# Shaping a minibinder for a DOD-type homing endonuclease domain

The target is a DOD-type homing endonuclease domain-containing protein from unclassified Chloroflexota.

Target sequence: MGRGWAKGRTAATDPRIARAAAGHRGKTYARRTPRERCRWPVAGSTTLPLRWSNEMAYVVGLTATDGCLVSGRRAINFKSGDRQLVETYLALLGRTNRIKLQRTRTGGSAYFTQFHDSALYEWFRSVGLTPRKSLTLGAISVPDEFLLALVRGLLDGDGSVINKTYRADTGRRDDYYWEYLITSFNSGSRAHLDWLSGRLFNLLGLKSAVSELTTTRPRRHPYFGLRFGKRASLVLLPLLYSTGAPCLERKRAVWYAYAAKHGLSVG

Starting binder: QYSPAALQFADVLDLLAKNAKKLGLDKEFSPSLKKIVDRFIENLKKKDPGSEEVVAEIEKRFKAFEEAIKKQ

Predicted structure:
Amino acid sequence: MGRGWAKGRTAATDPRIARAAAGHRGKTYARRTPRERCRWPVAGSTTLPLRWSNEMAYVVGLTATDGCLVSGRRAINFKSGDRQLVETYLALLGRTNRIKLQRTRTGGSAYFTQFHDSALYEWFRSVGLTPRKSLTLGAISVPDEFLLALVRGLLDGDGSVINKTYRADTGRRDDYYWEYLITSFNSGSRAHLDWLSGRLFNLLGLKSAVSELTTTRPRRHPYFGLRFGKRASLVLLPLLYSTGAPCLERKRAVWYAYAAKHGLSVG
Amino acid sequence: QYSPAALQFADVLDLLAKNAKKLGLDKEFSPSLKKIVDRFIENLKKKDPGSEEVVAEIEKRFKAFEEAIKKQ
């Protein structure tokens, strides 16, 4: 074993010291990753650059809603009822981690992945994600250029695209129907939704107020919504679900079905 | 080269203009859409001073929307 042969050197001047300071055996560990054609996926490191991009902004939006920065472990947990969303999350990060299935007490299923990544963990924190984000999440330091990609992540994670038609109660028969189109964002943090509302107003002039949602008795804390009606949604949805953008296909399909019903060419 | 968001916004305006009647858009929507367009243009100009051509296209498409609404 080396007995101080690294003395008098710094991480800036000697890669061996830099590797030791950053996890020391990590460089040989990374070099021992199998080079052969392995049949089983080998969990790698994150390959997505740790800087703002449309890809990273979407990942941040997903992490803000369905992710967890696991305190004390420098680990990221991502969980969704939609397997496609977990697959997309990993693919955008460039990771091949396994997706596990968790059964809920109510008989539903959740798909999840968890991995250690100190650099990604700290980068997420630097932009405003917190280990206990459900009640404490506030602003996210996203540049305007990438805001729409982040908003798509927030929508796909915790939001809803709602298209429904009902007959107006006017006493008139089949001549009067009301169709609505709603884009909704939900959170346990009013501060987060106030921030989102302000950013969308500043970028696009879309105006809406955060309101407390009526909830069933299982919730211990107030729950909030930011909702956009038909006029705002007709601007917002085609901007969010642009051609080629990564998304949750199930939610985009609601917008596509609305568009098709009205003879609109999208996508 | 223009930002992808600016091109996508221009395409949204074209979509709304071509389909205003089918979407049930009326004259009261025009002031609301104008505020959205003006805010987008303001932010685009601040971010990209060389954006005059795409700004002109956005303004042209908004005017096409106003014409479509007036014909209803």
């Amino acid at each position: 074993m080396g007995r101080g042969w690294a003395k008098g050197r710094t991480a800036a001047t000697d890669p061996r010291i830099a590797r030791a300071a950053a996890g020391h055996r990590g460089k040989t560990y990374a070099r021992r990753t199998p080079r052969e054609r392995c049949r089983w996926p080998v969990a790698g490191s994150t390959t997505l650059p740790l800087r703002w991009s449309n890809e990273m902004a979407y990942v941040v939006g997903l992490t803000a809603t369905d992710g967890c920065l696991v305190s004390g472990r420098r680990a990221i947990n991502f969980k969704s009822g939609d397997r496609q969303l977990v697959e997309t999350y990993l693919a955008l990060l460039g990771r091949t981690n396994r997706i596990k299935l968790q059964r809920t007490r109510t008989g539903g299923s959740a798909y999840f992945t968890q991995f250690h990544d100190s650099a990604l963990y700290e980068w997420f924190r630097s932009v405003g994600l917190t280990p206990r984000k459900s009640l404490t999440l506030g602003a996210i330091s996203v540049p305007d250029e990438f805001l729409l990609a982040l908003v798509r992540g927030l929508l796909d994670g915790d939001g809803s695209v709602i298209n429904k038609t009902y007959r107006a109660d006017t006493g008139r028969r089949d001549d009067y129907y009301w169709e609505y189109l709603i884009t909704s964002f939900n959170s346990g943090s009013r501060a987060h939704l106030d921030w989102l509302s302000g950013r969308l107003f500043n970028l696009l002039g879309l105006k809406s107020a955060v309101s407390e949602l009526t909830t069933t008795r299982p919730r211990r804390h107030p729950y909030f919504g930011l909702r956009f009606g038909k006029r705002a949604s007709l601007v917002l949805l085609p901007l969010l679900y642009s051609t080629g953008a990564p998304c949750l296909e199930r939610k985009r399909a609601v917008w596509y079905a609305y568009a098709a019903k009205h003879g609109l060419s999208v996508g | 080269q223009y930002s992808p968001a600016a091109l996508q916004f221009a395409d949204v305006l074209d979509l709304l203009a071509k389909n205003a009647k089918k979407l049930g858009l009326d004259k009261e929507f025009s002031p609301s859409l104008k505020k959205i367009v003006d805010r987008f243009i303001e932010n685009l100009k601040k971010k990209d001073p060389g954006s005059e051509e795409v700004v002109a296209e956005i303004e042209k498409r908004f005017k096409a929307f106003e014409e479509a609404i007036k014909k209803q």

Every structure and binding outcome here is predicted rather than measured.

## Helix 1 and the contacts around target R231

Say we engineer L15F into the binder: is the prediction a gain, a loss or no real change? A loss. In helix 1, binder L15 rests against target L264, whereas the mutant cannot be placed on the target with confidence. An aromatic ring may be too bulky here. The starting design remains the template, the best binder so far and the basis of the next mutant.

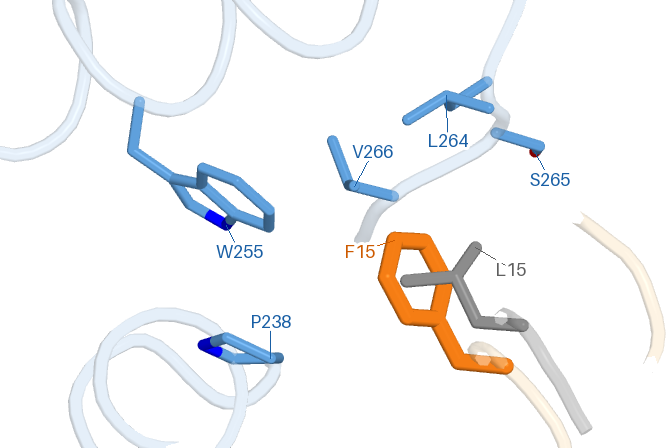
L15F near target P238, W255 and L264, with the old side chain gray, the new one orange and target residues blue. Throughout, dashed lines are the polar contacts of just the one model drawn; the discussion ignores those that don't recur across predictions.

Is Q8I/E28V/F29Y a predicted upgrade? No, a downgrade. In the template, Q8 hydrogen-bonds to target S242, while in helix 2, F29 lies against target R231 and E28 grazes it. The mutant has no reliable bound model, and no single replacement can be blamed.

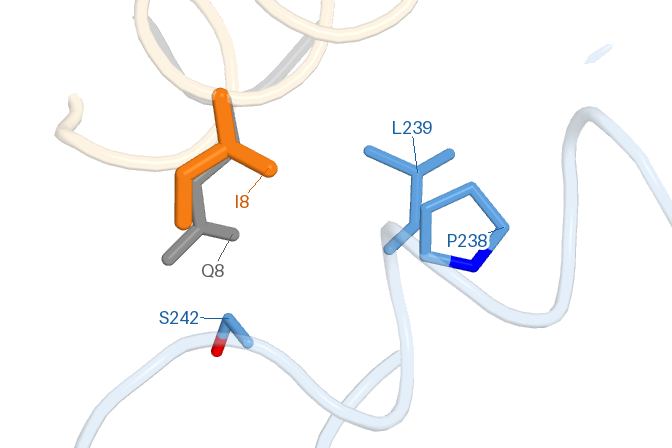
Q8I, laid onto the template's pose, beside target P238, L239 and S242.

Would S32E help or hurt the modelled interaction? Neither, really. Binder S32 in helix 2 hardly reaches target R231, while the longer glutamate lies against it and forms a salt bridge. The pairing may only just repay the cost of shedding water from both charges. The template stays.

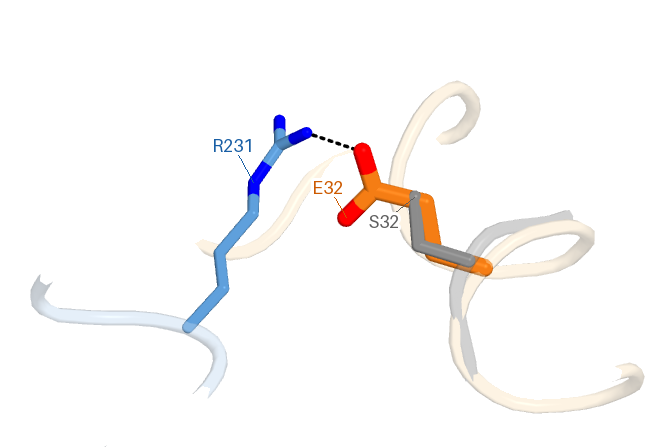
S32E beside target R231.

Can I order Y2F/E28S/S32E without expecting to lose binding? Yes, binding is predicted to improve, and this mutant becomes the template. Binder S28 hydrogen-bonds to target R231, which E28 only brushed, and E32 again supplies its salt bridge. Neither Y2 nor F2 in helix 1 makes a steady contact here. Since S32E alone changes little, the gain presumably involves another replacement or the combination.

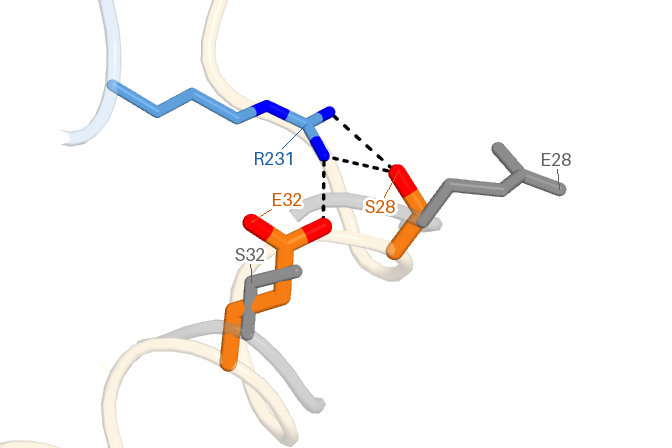
S32E and E28S around target R231.

## Target D144, S242 and R231

With K47I in the binder, does predicted binding rise, fall or hold? It rises, and I47 joins the template. In helix 2, K47 only skims target D144, but isoleucine settles against both D144 and E145. Binder N43 also gains contact with target L203. Although lysine looks the natural partner for acidic residues, close packing seems to matter more here.

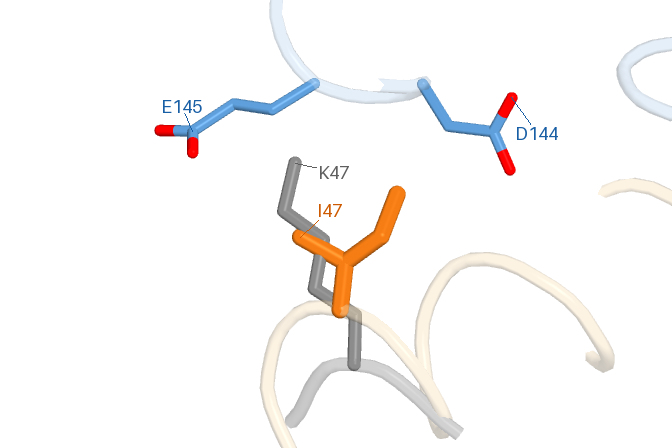
K47I beside target D144 and E145.

Is Q8H an upgrade in the models? No, a large downgrade. Binder Q8 touches target S242 and hydrogen-bonds to it. Histidine bonds instead to the backbone of target P238 and leans on L239 and S242, while binder I36 gains contact with target L204. The rigid ring may fit awkwardly, but these contacts do not explain so large a loss.

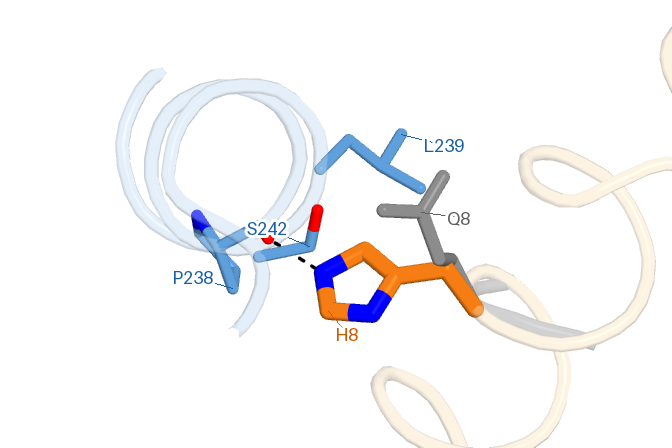
Q8H among target P238, L239 and S242.

Would G24E/S28Q/F29D be expected to help or hurt binding? Hurt, badly. Binder loop position 24 hardly meets target K230 either way. D29 adds a salt bridge to the contact F29 made with target R231, but binder D26 and E32 lose theirs, and Q28 lacks the hydrogen bond of S28. Extra acid may upset this network, though the replacements' effects cannot be separated.

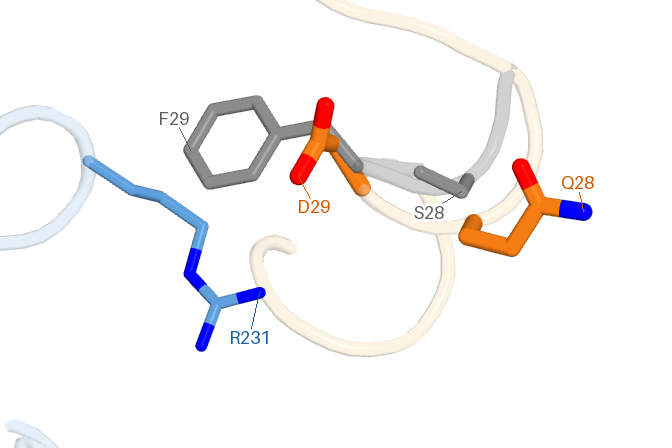
F29D and S28Q around target R231.

Going by the predictions, can I order Q8K without losing binding? Yes, binding should improve greatly, and K8 enters the template. Lysine gives up glutamine's hydrogen bond to target S242 and lies along both L239 and S242. The gain comes despite lost backbone hydrogen bonds between binder K22 and target H262, and between binder R39 and target F201. Histidine touches L239 and S242 too, so lysine's flexibility or charge may be what counts.

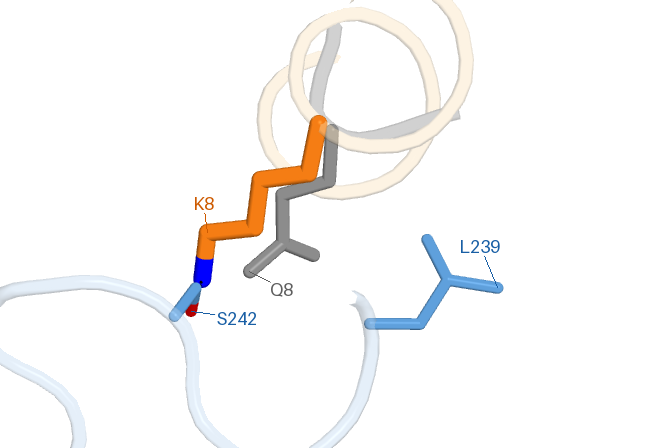
Q8K beside target L239 and S242.

## The binder's scaffold and the contact with target L264

Say we introduce G50D: is the computed result a gain, a loss or no real change? A large loss. Neither residue at this binder loop position steadily touches the target, and a new contact between binder L25 and target L234 does not explain the drop. The loop may need glycine's backbone freedom.

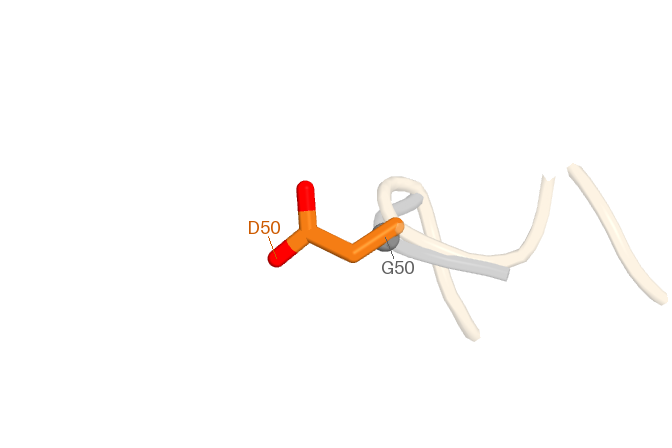
G50D, with no target residue close enough to draw.

Is L15F a predicted upgrade on the current template? No, a downgrade again. Like leucine, F15 meets target L264, but binder L23 loses its own contact with that residue. This suggests that the larger ring disturbs the neighboring packing.

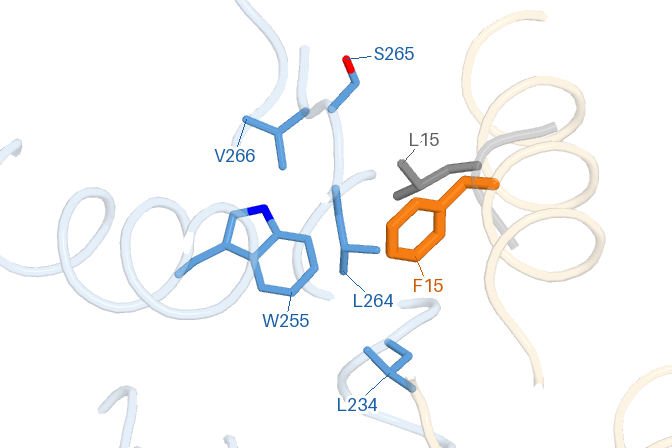
L15F near target L234, W255 and L264.

Would I69V help or hurt the predicted interaction? Hurt, by a wide margin. Binder position 69, in helix 3, has no steady target contact with either side chain. Elsewhere, binder L25 reaches target L234 and binder R39 bonds to the backbone of target F201, neither of which explains a loss. The smaller valine may support the binder's fold less well.

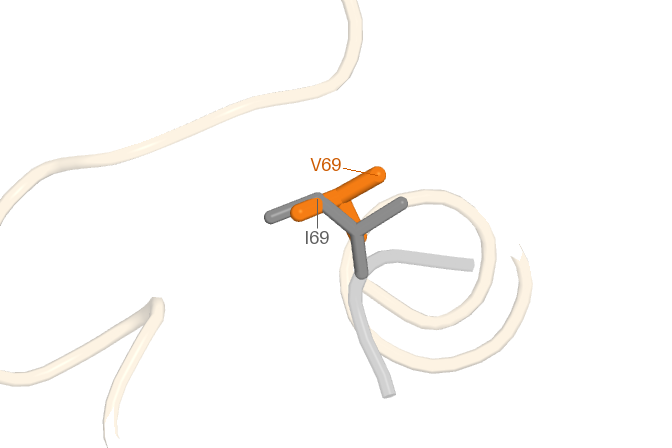
I69V, with no target residue near enough to show.

## Helix 2, from target L204 to R231

Can I order I36T and expect to keep binding? No, predicted binding drops sharply. Binder I36 nestles against the hydrophobic target residues L204, L206 and V235. Threonine keeps only L204, adding a hydrogen bond to its backbone, while binder N43 loses its bond to the backbone of target L203. A small polar residue seems a poor cover for this greasy patch.

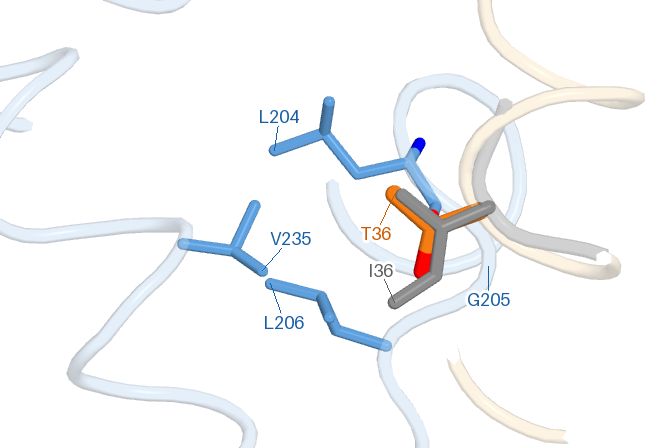
I36T among target L204, L206 and V235.

Say we build in R39T: gain, loss or no real change in modelled binding? A large loss. Binder R39 stretches across target F201, N202 and L204, whereas threonine reaches only L204 and G205. Arginine's length probably matters, and threonine's branching also tends to suit helices less well.

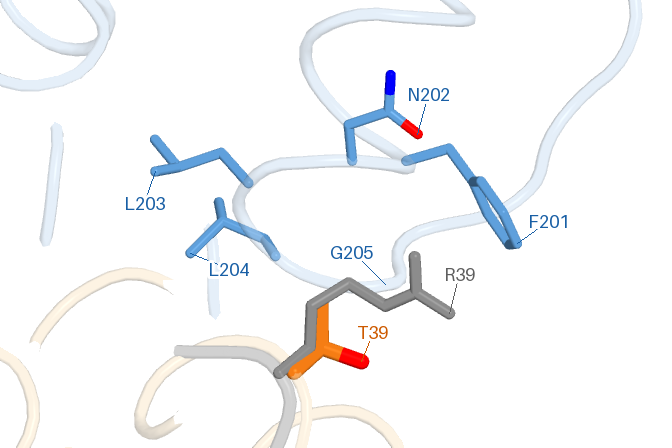
R39T beside target F201, N202, L204 and G205.

Is F29Y an expected upgrade? No, a steep downgrade. Tyrosine keeps phenylalanine's contact with target R231 and hydrogen-bonds to its backbone. Binder K22, L25 and R39 gain contacts too, but binder L15 leaves target L264 and binder I47 leaves target E145. Accommodating the hydroxyl may shift the binder at the expense of distant packing.

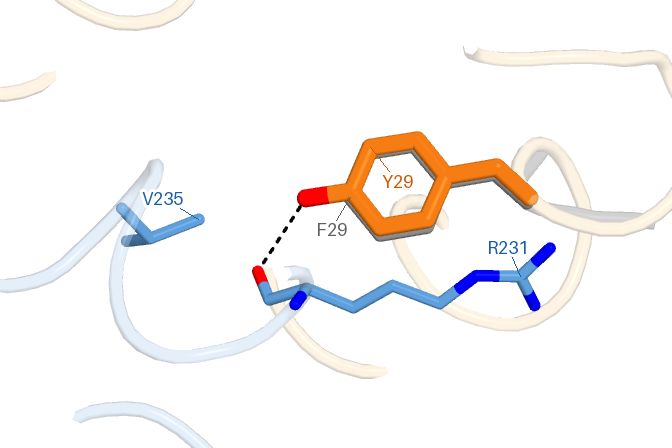
F29Y beside target R231 and V235.

Would F9I/S28Q/N43L help or hurt computed binding? Hurt, severely. Binder I9 touches target L239 as F9 does, but Q28 loses serine's hydrogen bond to target R231. Binder L43 rests on target D144 and L203, yet its side chain cannot make asparagine's bonds to the N202 and L203 backbone. Binder F40 also parts from target L204. The lost hydrogen bonds are plausible causes, but no replacement is tested alone.

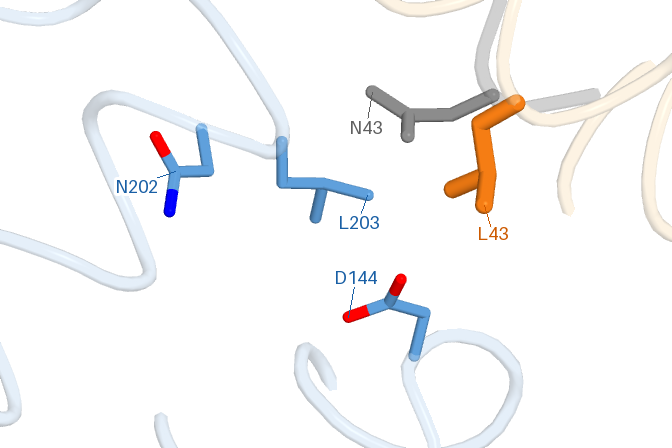
N43L among target D144, N202 and L203.

Can I order S28E/I36F/I47K without a predicted loss? No, binding is expected to fall steeply. In the template, S28 bonds to target R231, I36 covers the hydrophobic patch around target L204, and I47 meets target D144 and E145. The mutant yields no trustworthy bound arrangement. Undoing earlier replacements and crowding the patch with a ring could both contribute.

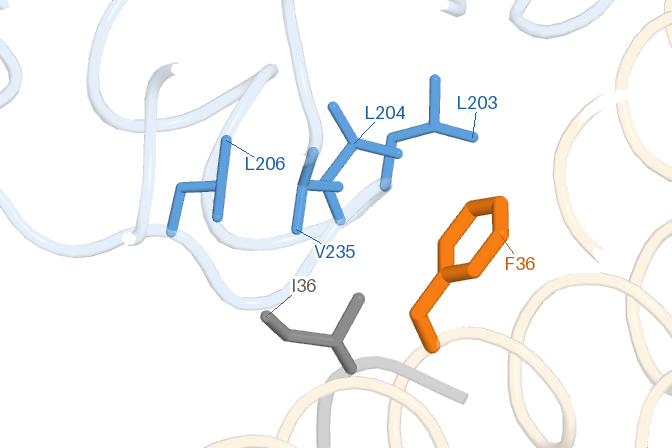
I36F among target L203, L204, L206 and V235.

## The whole interface

The best design carries Y2F/Q8K/E28S/S32E/K47I. It is predicted to bind far better than the start, with a confidently modelled interface.

Final binder: QFSPAALKFADVLDLLAKNAKKLGLDKSFSPELKKIVDRFIENLKKIDPGSEEVVAEIEKRFKAFEEAIKKQ

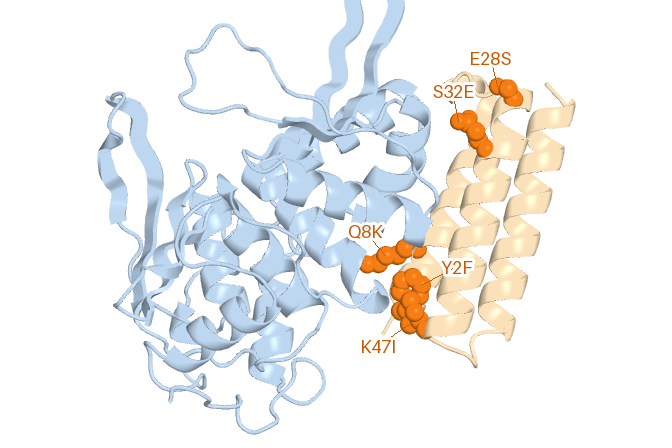
The final complex, with the target pale blue, the binder pale orange and side chains that differ from the start as orange spheres.

The predictions favor a hydrophobic face across binder helices 1 and 2. F9 and V12 cover the region around target L239, L15 and L23 meet target L264, and I36 and F40 sit on the patch around target L204. Beside this face, they favor lysine at binder position 8, a long arginine at 39 and isoleucine at 47, and probably an asparagine at 43 to bond with the target backbone. Target R231 is best served by binder F29 together with acidic D26 and E32 and a small, polar S28.

The models argue against rings at binder positions 8 and 15, a hydroxyl on the ring at 29, threonine at 36 or 39, and possibly more acid around target R231. They also favor keeping binder G50 and I69, although neither steadily touches the target. An added hydrogen bond or salt bridge does not by itself mean better predicted binding.